Target, adenylate dimethylallyltransferase: MLLHLIYGPTCSGKTDMAIQIAQETGWPVVALDRVQCCPQIATGSGRPLESELQSTRRIYLDSRPLTEGILDAESAHRRLIFEVDWRKSEEGLILEGGSISLLNCMAKSPFWRSGFQWHVKRLRLGDSDAFLTRAKQRVAEMFAIREDRPSLLEELAELWNYPAARPILEDIDGYRCAIRFARKHDLAISQLPNIDAGRHVELIEAIANEYLEHALSQERDFPQWPEDGAGQPVCPVTLTRIR

Starting binder, a 126-residue nanobody: QVQLQESGGGLVMTGGSLRLSCAVSGRIFSSSAMAWFRQAPGKEREFVSGMNGYNDGTYSADSVKDRFTISRDKTKNTVYLQMNSLKPEDTAVYYCAAAKLFPLGDVRDREQYDYWGQGTQVTVSS

Backbone model:
């Protein structure tokens, strides 16, 4: 079985690359993302739209209500092993995401060290100013009023009606920043979808900077997987440096 | 602004079939849960069948499992309930329901749904 691993920071284009490979191979994509397991935050967690999937399949490791909390890394890893193991007779599978903790669970597990051929692609943060431009555009898309999915701010406003969801939202990039923004400007959370254009831009920029902080931690804390375009079996390892 | 309008109810003989339709207007998301509930005279409104738009997953009450099938036509913004092998105990007013988001609680719980239709009567005679 060939495993096509695509990992990298937020806003690096890894989901689009995974969809393109899925179109070429017919293989499903397994999302390596613990936050995307909550359907109530599909927009703010960065799930692709149904139309963006272009008839490809994307598999999430769980479908859980937000109030049960974000799926922990060990549980996510067990579910990932299950998804791979029962498909072991298939030609291949695409693994795409940026969960630092899940990727580090994979790097430490002997399950991945034999029985697979690997094709690994790591996307890079690159220039920070270029990243911020992409992140602002991404956040603006998450704020767009659509017929097929609520905006990030609409998700937040609805979920804020559930007291048990509030501390969870405060720990998720995008939502955390929007909540802090509302407090800073003495706004009710319910008012955020309808703020004026100047504050709208300010919030987009604040969230884009929050995404940069997360991307920097991804660049620092991801395990290092040897990139290999030859399909040769490659054990995931945590290395200090390869020179 | 979301409105749900049921149709297709009526009188049918035991063992017969009916298809209920629910026309959805206004802003409803493809990821939202959609469900059918029913209420017989003197009884509480109960869950019949539901679905979500993420993976086309469906859920049915045990009493209608294998007889009733929920489906959705996204291009027509319409939800259907195909009812086969109808029994007198299926006699009820049938309601279409929609949630703003995928429910945080049990999808069989009517309190998870934000929008409701006016209902359509189904009567199964012996």
């Amino acid at each position: 079985m060939l495993l096509h691993l695509i990992y990298g920071p937020t806003c690096s284009g890894k989901t689009d690359m995974a969809i393109q490979i899925a179109q070429e191979t017919g293989w499903p994509v397994v999302a390596l993302d613990r936050v995307q397991c909550c359907p109530q935050i599909a927009t703010g967690s960065g799930r692709p739209l149904e139309s963006e999937l272009q008839s490809t399949r994307r598999i999430y490791l769980d479908s859980r209500p937000l109030t049960e909390g974000i799926l922990d890394a060990e549980s996510a890893h067990r579910r990932l092993i299950f998804e791979v193991d029962w498909r072991k007779s298939e030609e291949g599978l695409i693994l795409e995401g940026g969960s630092i903790s899940l990727l580090n669970c994979m790097a430490k597990s002997p399950f991945w060290r034999s029985g697979f051929q690997w094709h690994v692609k790591r996307l890079r943060l690159g220039d920070s100013d270029a990243f911020l431009t992409r992140a602002k555009q991404r956040v603006a898309e998450m704020f767009a009023i659509r017929e097929d999915r609520p905006s990030l701010l609409e998700e937040l406003a609805e979920l804020w009606n559930y007291p048990a969801a509030r501390p969870i939202l405060e720990d998720i990039d995008g939502y955390r920043c929007a909540i802090r923004f509302a407090r800073k400007h003495d706004l009710a959370i319910s008012q955020l979808p309808n703020i004026d254009a100047g504050r709208h831009v300010e919030l987009i920029e604040a969230i884009a900077n929050e995404y940069l902080e997360h991307a920097l931690s991804q660049e620092r804390d991801f395990p290092q997987w040897p990139e290999d375009g030859a399909g040769q079996p490659v054990c995931p390892v945590t290395l200090t440096r390869i020179r | 602004q979301v409105q749900l309008q049921e149709s297709g109810g009526g009188l049918v003989m035991t063992g017969g079939s009916l298809r209920l339709s629910c026309a959805v207007s206004g802003r409803i998301f493809s990821s939202s849960a959609m469900a059918w509930f029913r209420q017989a005279p003197g009884k509480e409104r109960e869950f019949v069948s539901g679905m979500n738009g993420y993976n086309d997953g469906t859920y049915s009450a045990d009493s209608v499992k294998d007889r009733f099938t929920i489906s959705r036509d996204k291009t027509k913004n319409t939800v259907y309930l195909q009812m086969n092998s109808l029994k007198p105990e299926d006699t009820a007013v049938y309601y279409c329901a929609a949630a703003k988001l995928f429910p945080l609680g049990d999808v069989r719980d009517r309190e998870q749904y934000d929008y409701w239709g006016q209902g359509t009567q189904v009567t199964v005679s012996s």

The site on the target combines loop residues (Pro39, Gln40, Ser63 to Pro65, Ile145 to Pro150, Tyr162) with helical ones (Leu66, Thr67, Glu154, Glu155, Glu158, Leu159). The binder starts out touching it through Arg27 and Phe29 in CDR1, Tyr54 in CDR2, and Leu101 and Leu104 in CDR3, while its Asp114 sits near the like-charged target Glu158. Numbering is sequential along each chain, and below, mutated residues are the binder's and their contact partners are the target's. All structures and binding effects here are computed, and would need experiments to confirm them.

Phe29Asn replaces a CDR1 ring that rests against target Glu147, Asp148, Arg149 and Pro150. The variant is predicted to lower affinity. No reliable pose emerges, so new contacts can't be read. A small polar amide probably cannot cover this loop as a broad ring does.

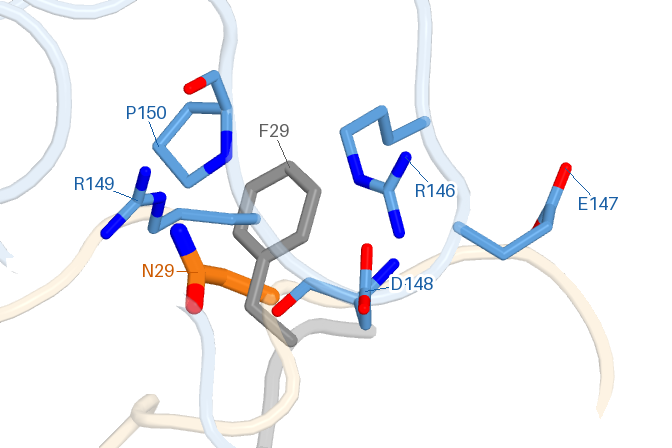
Phe29Asn laid onto the earlier design's pose, with the old side chain gray, the new one orange and target Arg146 to Pro150 blue. Throughout, dashed lines are the polar contacts of just the one model drawn; some don't hold up in repeat predictions, and the text doesn't count them.

Phe29Leu swaps the same ring on the Glu147 to Pro150 loop for a branched hydrocarbon. The modelled complex binds less tightly than the best design so far, still the starting one. Its placement is again uncertain. Hydrophobicity alone appears insufficient here.

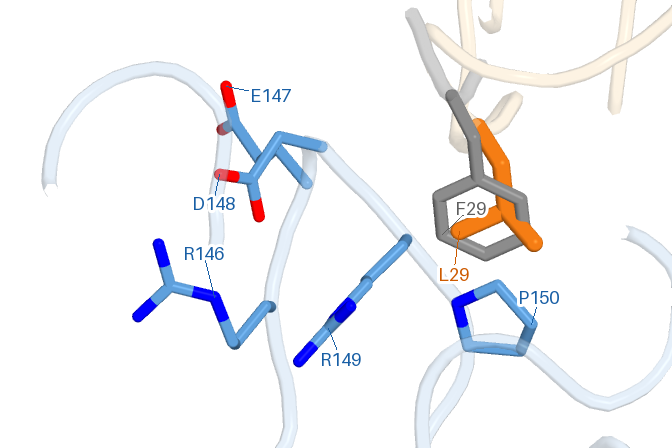
Phe29Leu beside target Arg146 to Pro150.

Leu101Gln changes a CDR3 residue that lies against target Glu158 and Leu159. Introducing it decreases predicted affinity, and the binder has no well-defined position. Leucine presumably suits the nonpolar Leu159 and the carbon stem of Glu158 better than an amide does.

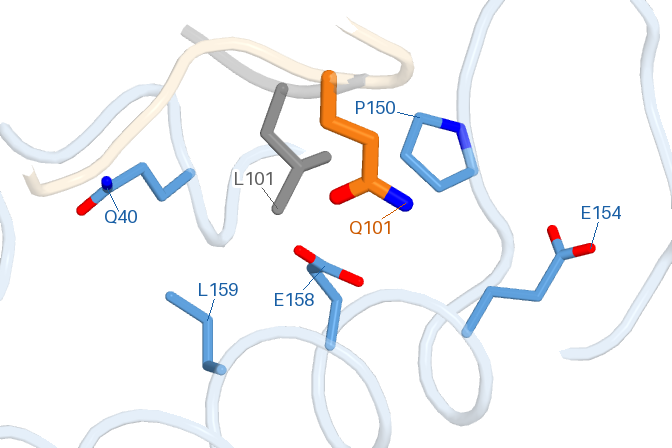
Leu101Gln among target Gln40, Pro150, Glu154, Glu158 and Leu159.

Arg27Val removes a CDR1 side chain that hydrogen-bonds to the backbone of target Arg146, leans on Glu147 and forms a salt bridge with Glu154. This leaves a weaker predicted binder, without a dependable pose. Valine is short and uncharged and can supply neither polar interaction, which likely explains the loss.

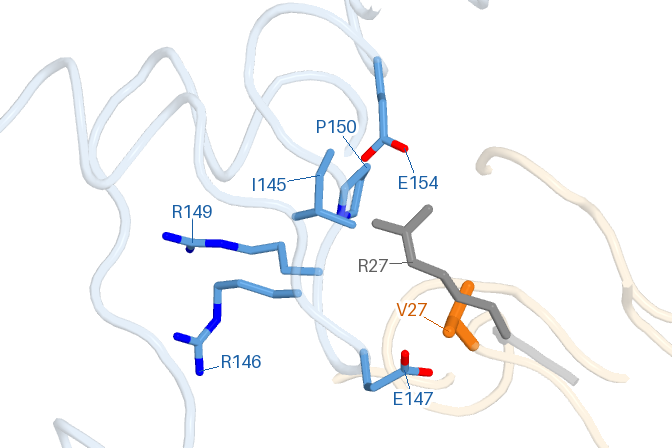
Arg27Val laid onto the earlier design's pose, near target Arg146, Glu147 and Glu154.

Phe29Met puts a flexible chain where the ring covers Glu147 to Pro150. Predicted binding worsens, and the docking is unresolved. With asparagine, leucine and methionine all falling short, the loop seems to favor a flat, rigid aromatic face.

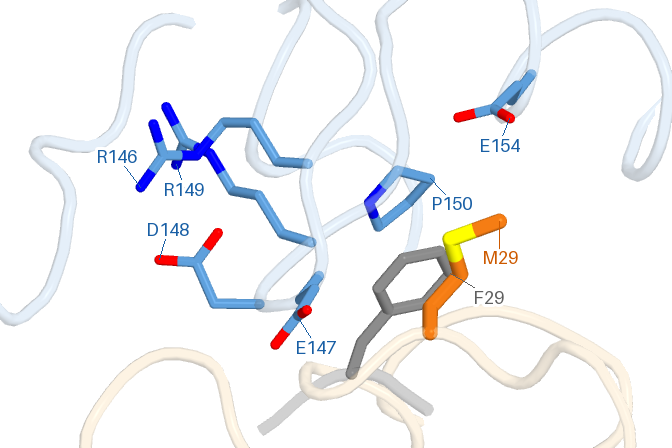
Phe29Met beside target Arg146 to Pro150 and Glu154.

Pro103Ser alters a CDR3 residue that has no lasting contact with the target. It makes for a far better predicted binder and is carried forward. Ser103 itself only grazes target Tyr162, but the surroundings shift. Binder Phe102 now lies against Glu158 and Leu159, and binder Tyr54 gains a backbone hydrogen bond with Ser63. Binder Leu104 gives up Leu159, and binder Asp114 is no longer near Glu158. Removing proline's backbone constraint plausibly lets CDR3 settle differently, engaging an aromatic ring and easing a charge repulsion.

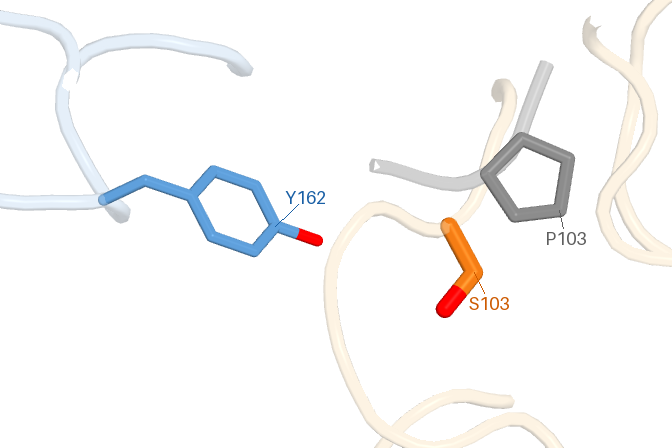
Pro103Ser near target Tyr162.

Arg27Pro, made on the Ser103 design, replaces the arginine that bonds to the Arg146 backbone and pairs with Glu154. The variant is predicted to lower affinity sharply, and no trustworthy pose results. Like valine, proline can make neither interaction, and it may also distort CDR1.

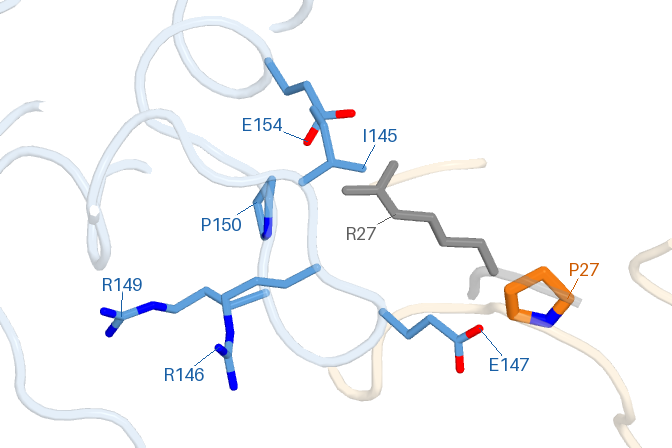
Arg27Pro near target Arg146, Glu147 and Glu154.

Tyr54Met changes the CDR2 residue that now touches target Pro39, Gln40 and Pro65 and has the backbone hydrogen bond with Ser63. The complex is expected to bind less tightly than the best design so far. Met54 keeps only Gln40. Aromatic rings often stack well on prolines, and a slender chain probably cannot span this patch.

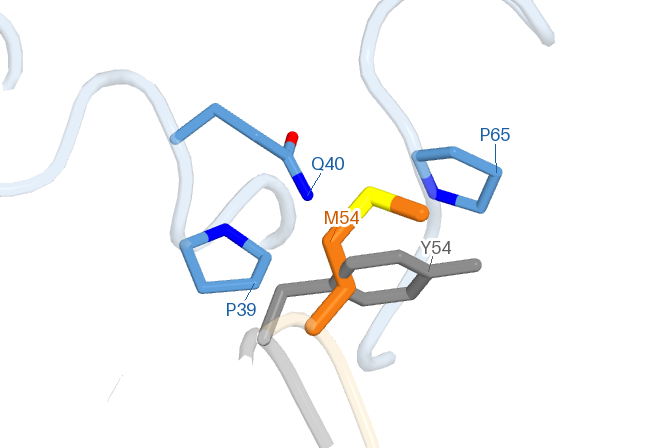
Tyr54Met with target Pro39, Gln40 and Pro65.

Leu101Lys puts a positive charge on a residue that, in the Ser103 design, sits against target Pro150 and Glu158. Introducing it greatly decreases predicted affinity, and the binder's placement becomes unclear. Despite the nearby glutamates, the position seems to need nonpolar packing more than an opposite charge.

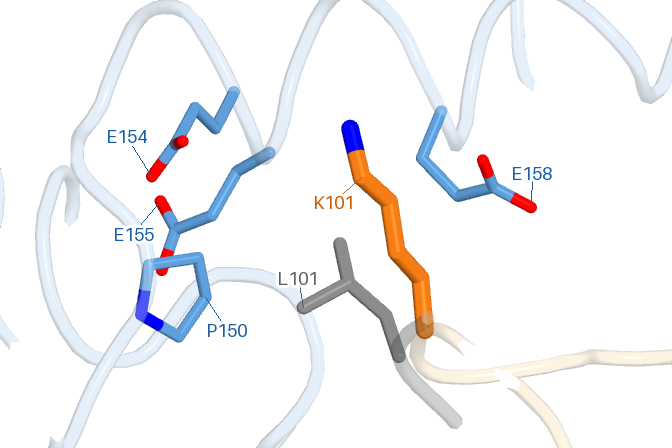
Leu101Lys among target Pro150, Glu154, Glu155 and Glu158.

Tyr54Trp enlarges the ring that touches Pro39, Gln40 and Pro65, at the position bonded to Ser63. This leaves a stronger predicted binder, and Pro103Ser/Tyr54Trp becomes the best design so far. Trp54 lies against Gln40, Arg64 and Pro65, giving up Pro39 and the Ser63 bond. The broad indole probably fits the Arg64 and Pro65 surface well enough to outweigh those losses.

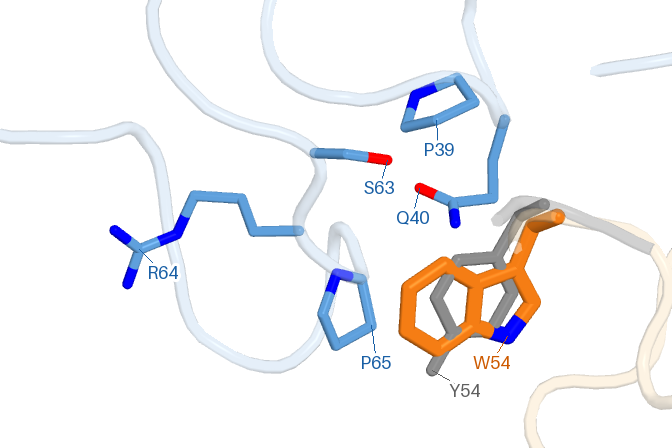
Tyr54Trp with target Pro39, Gln40, Ser63, Arg64 and Pro65.

Arg27Lys keeps the positive charge at the position that engages the Arg146 backbone, Glu147 and Glu154. Predicted binding worsens greatly. Lys27 retains the Glu154 salt bridge but loses the other contacts. Charge alone is apparently not enough, and arginine's longer reach and forked guanidinium may be what lets it hold loop and helix together.

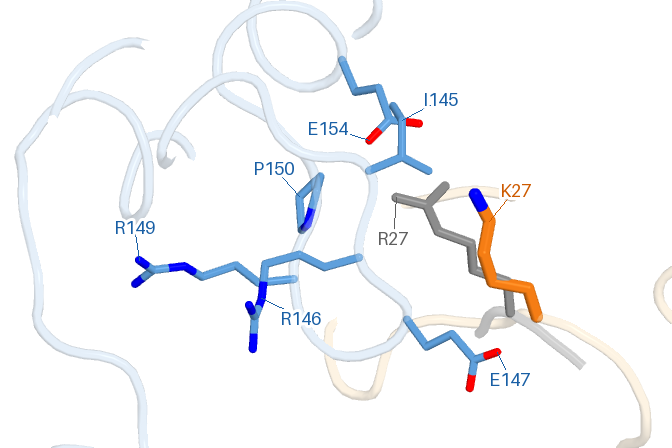
Arg27Lys near target Arg146, Glu147 and Glu154.

Trp54Phe shrinks the ring lying on Gln40, Arg64 and Pro65. It makes for a worse predicted binder. Phe54 returns to tyrosine's arrangement, touching Pro39, Gln40 and Pro65 with the backbone hydrogen bond to Ser63. Only tryptophan among the residues tried engages Arg64, which suggests that its extra surface is worth more than that bond.

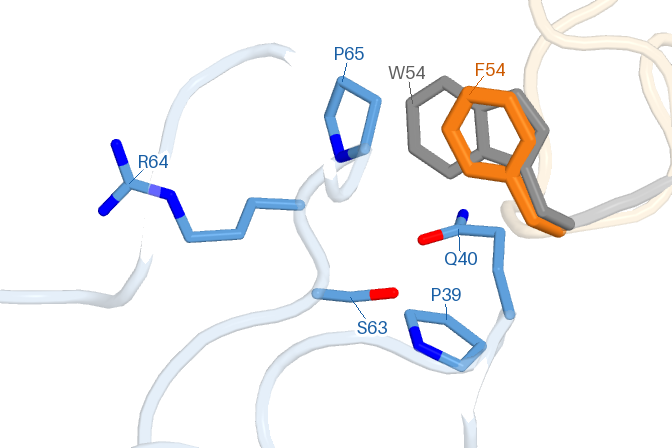
Trp54Phe with target Pro39, Gln40, Ser63, Arg64 and Pro65.

Phe102Ser removes a CDR3 ring that contacts target Gln40, Glu158 and Leu159. The variant is predicted to lower affinity. Ser102 touches only Gln40. Elsewhere in the binder, Leu104 regains Leu159, Trp54 trades Gln40 for a backbone hydrogen bond with Ser63, and Phe29 loses Glu147. These rearrangements seemingly cannot replace the ring's fit against the helix.

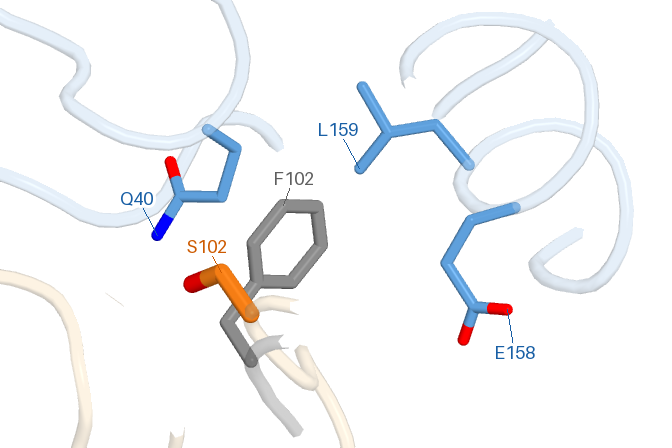
Phe102Ser with target Gln40, Glu158 and Leu159.

Leu101Asp places a short acidic side chain where leucine meets Pro150 and Glu158. The modelled complex binds far less tightly than the best design so far, and has no reliable pose. Aspartate gives up nonpolar surface and would probably be repelled by the surrounding glutamates.

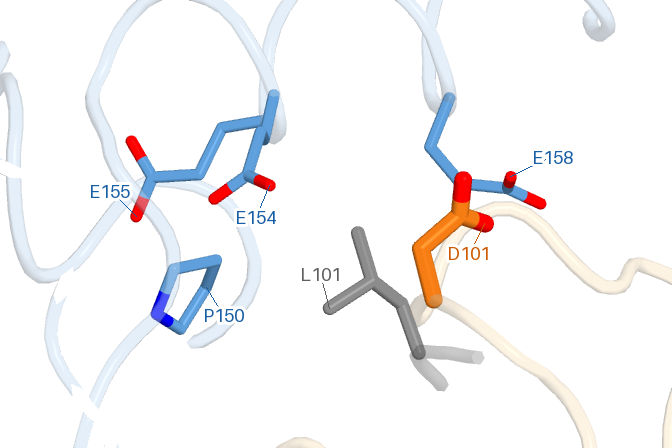
Leu101Asp laid onto the earlier design's pose, among target Pro150, Glu154, Glu155 and Glu158.

Leu101Glu puts a longer acid at the same Pro150 and Glu158 contact. Introducing it greatly decreases predicted affinity, again with the docking unresolved. Neutral, positive and negative replacements all fare poorly, so their shared problem is likely a polar group in place of leucine's hydrocarbon tip.

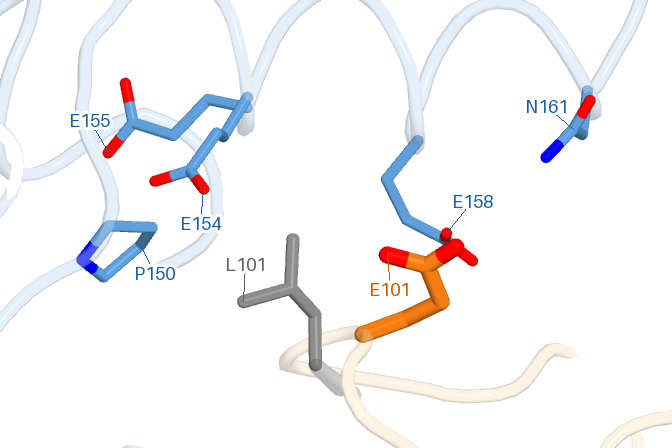
Leu101Glu laid onto the earlier design's pose, near target Pro150, Glu154, Glu155, Glu158 and Asn161.

Leu104Phe enlarges a CDR3 residue that touches target Gln40, Pro65 and Tyr162 and makes a backbone hydrogen bond with Tyr162. This leaves a much weaker predicted binder. Phe104 keeps those neighbors and adds Thr67 and Leu159, but the hydrogen bond disappears. Binder Trp54 also exchanges Gln40 for the Ser63 bond. The bulkier ring may push the loop out of position, so touching more of the target need not mean fitting it better.

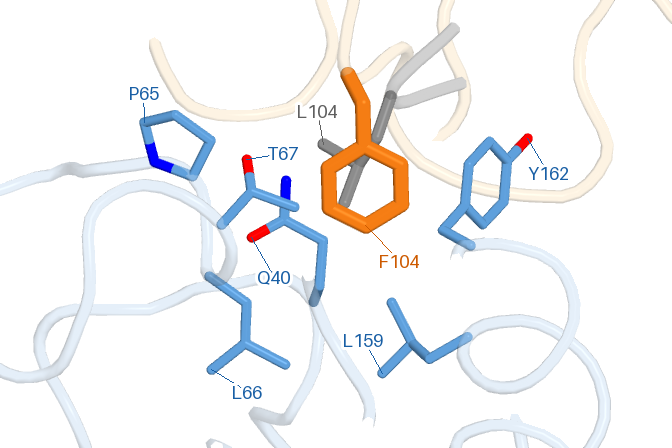
Leu104Phe among target Gln40, Pro65, Thr67, Leu159 and Tyr162.

Phe102Leu substitutes an aliphatic side chain for the ring on Gln40, Glu158 and Leu159. Predicted binding worsens greatly. Leu102 keeps those partners and adds Glu155, while binder Leu104 regains Leu159 and binder Trp54 again swaps Gln40 for the Ser63 bond. Together with the serine result, this suggests that the aromatic shape matters, though the contacts don't explain why leucine costs more than serine.

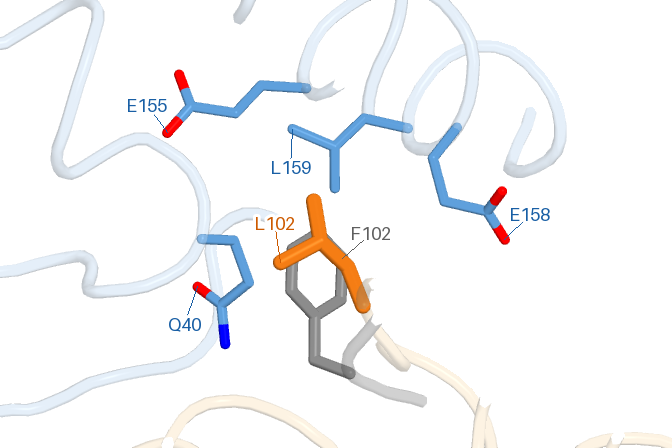
Phe102Leu with target Gln40, Glu155, Glu158 and Leu159.

The best design overall is Pro103Ser/Tyr54Trp, which has a confidently modelled interface and is predicted to bind far better than the starting nanobody: QVQLQESGGGLVMTGGSLRLSCAVSGRIFSSSAMAWFRQAPGKEREFVSGMNGWNDGTYSADSVKDRFTISRDKTKNTVYLQMNSLKPEDTAVYYCAAAKLFSLGDVRDREQYDYWGQGTQVTVSS

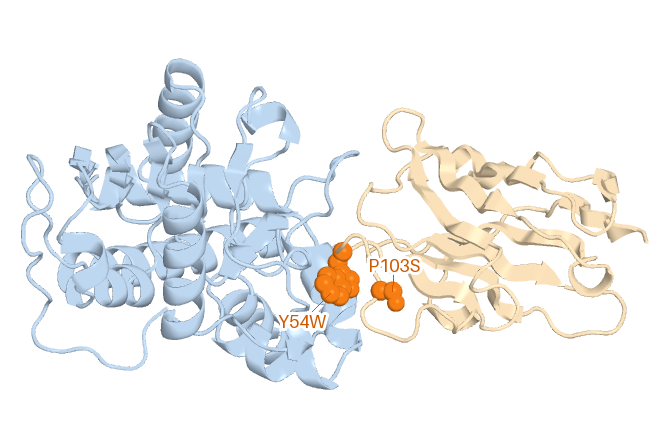
The whole final complex, with the target pale blue, the binder pale orange, and binder Trp54 and Ser103 as orange spheres.

For this target, the predictions favor a binder with one arginine anchor and a set of closely fitted aromatic and aliphatic side chains. In CDR1, they favor arginine at 27, bridging the target's Arg146 backbone and Glu154, and phenylalanine at 29, covering Glu147 to Pro150. In CDR2, they favor a large aromatic at 54, with tryptophan on Gln40, Arg64 and Pro65 the best tried. In CDR3, they favor leucine at 101 against Pro150 and Glu158, phenylalanine at 102 against Gln40, Glu158 and Leu159, and leucine at 104 with its backbone hydrogen bond to Tyr162. Serine is preferred to proline at 103, apparently for how it lets its neighbors sit.

The predictions argue against polar or charged residues at 101, however inviting the nearby glutamates look, and against nonaromatic residues at 29, 54 or 102. Even conservative swaps, such as lysine at 27 or the bulkier phenylalanine at 104, carry a large predicted cost.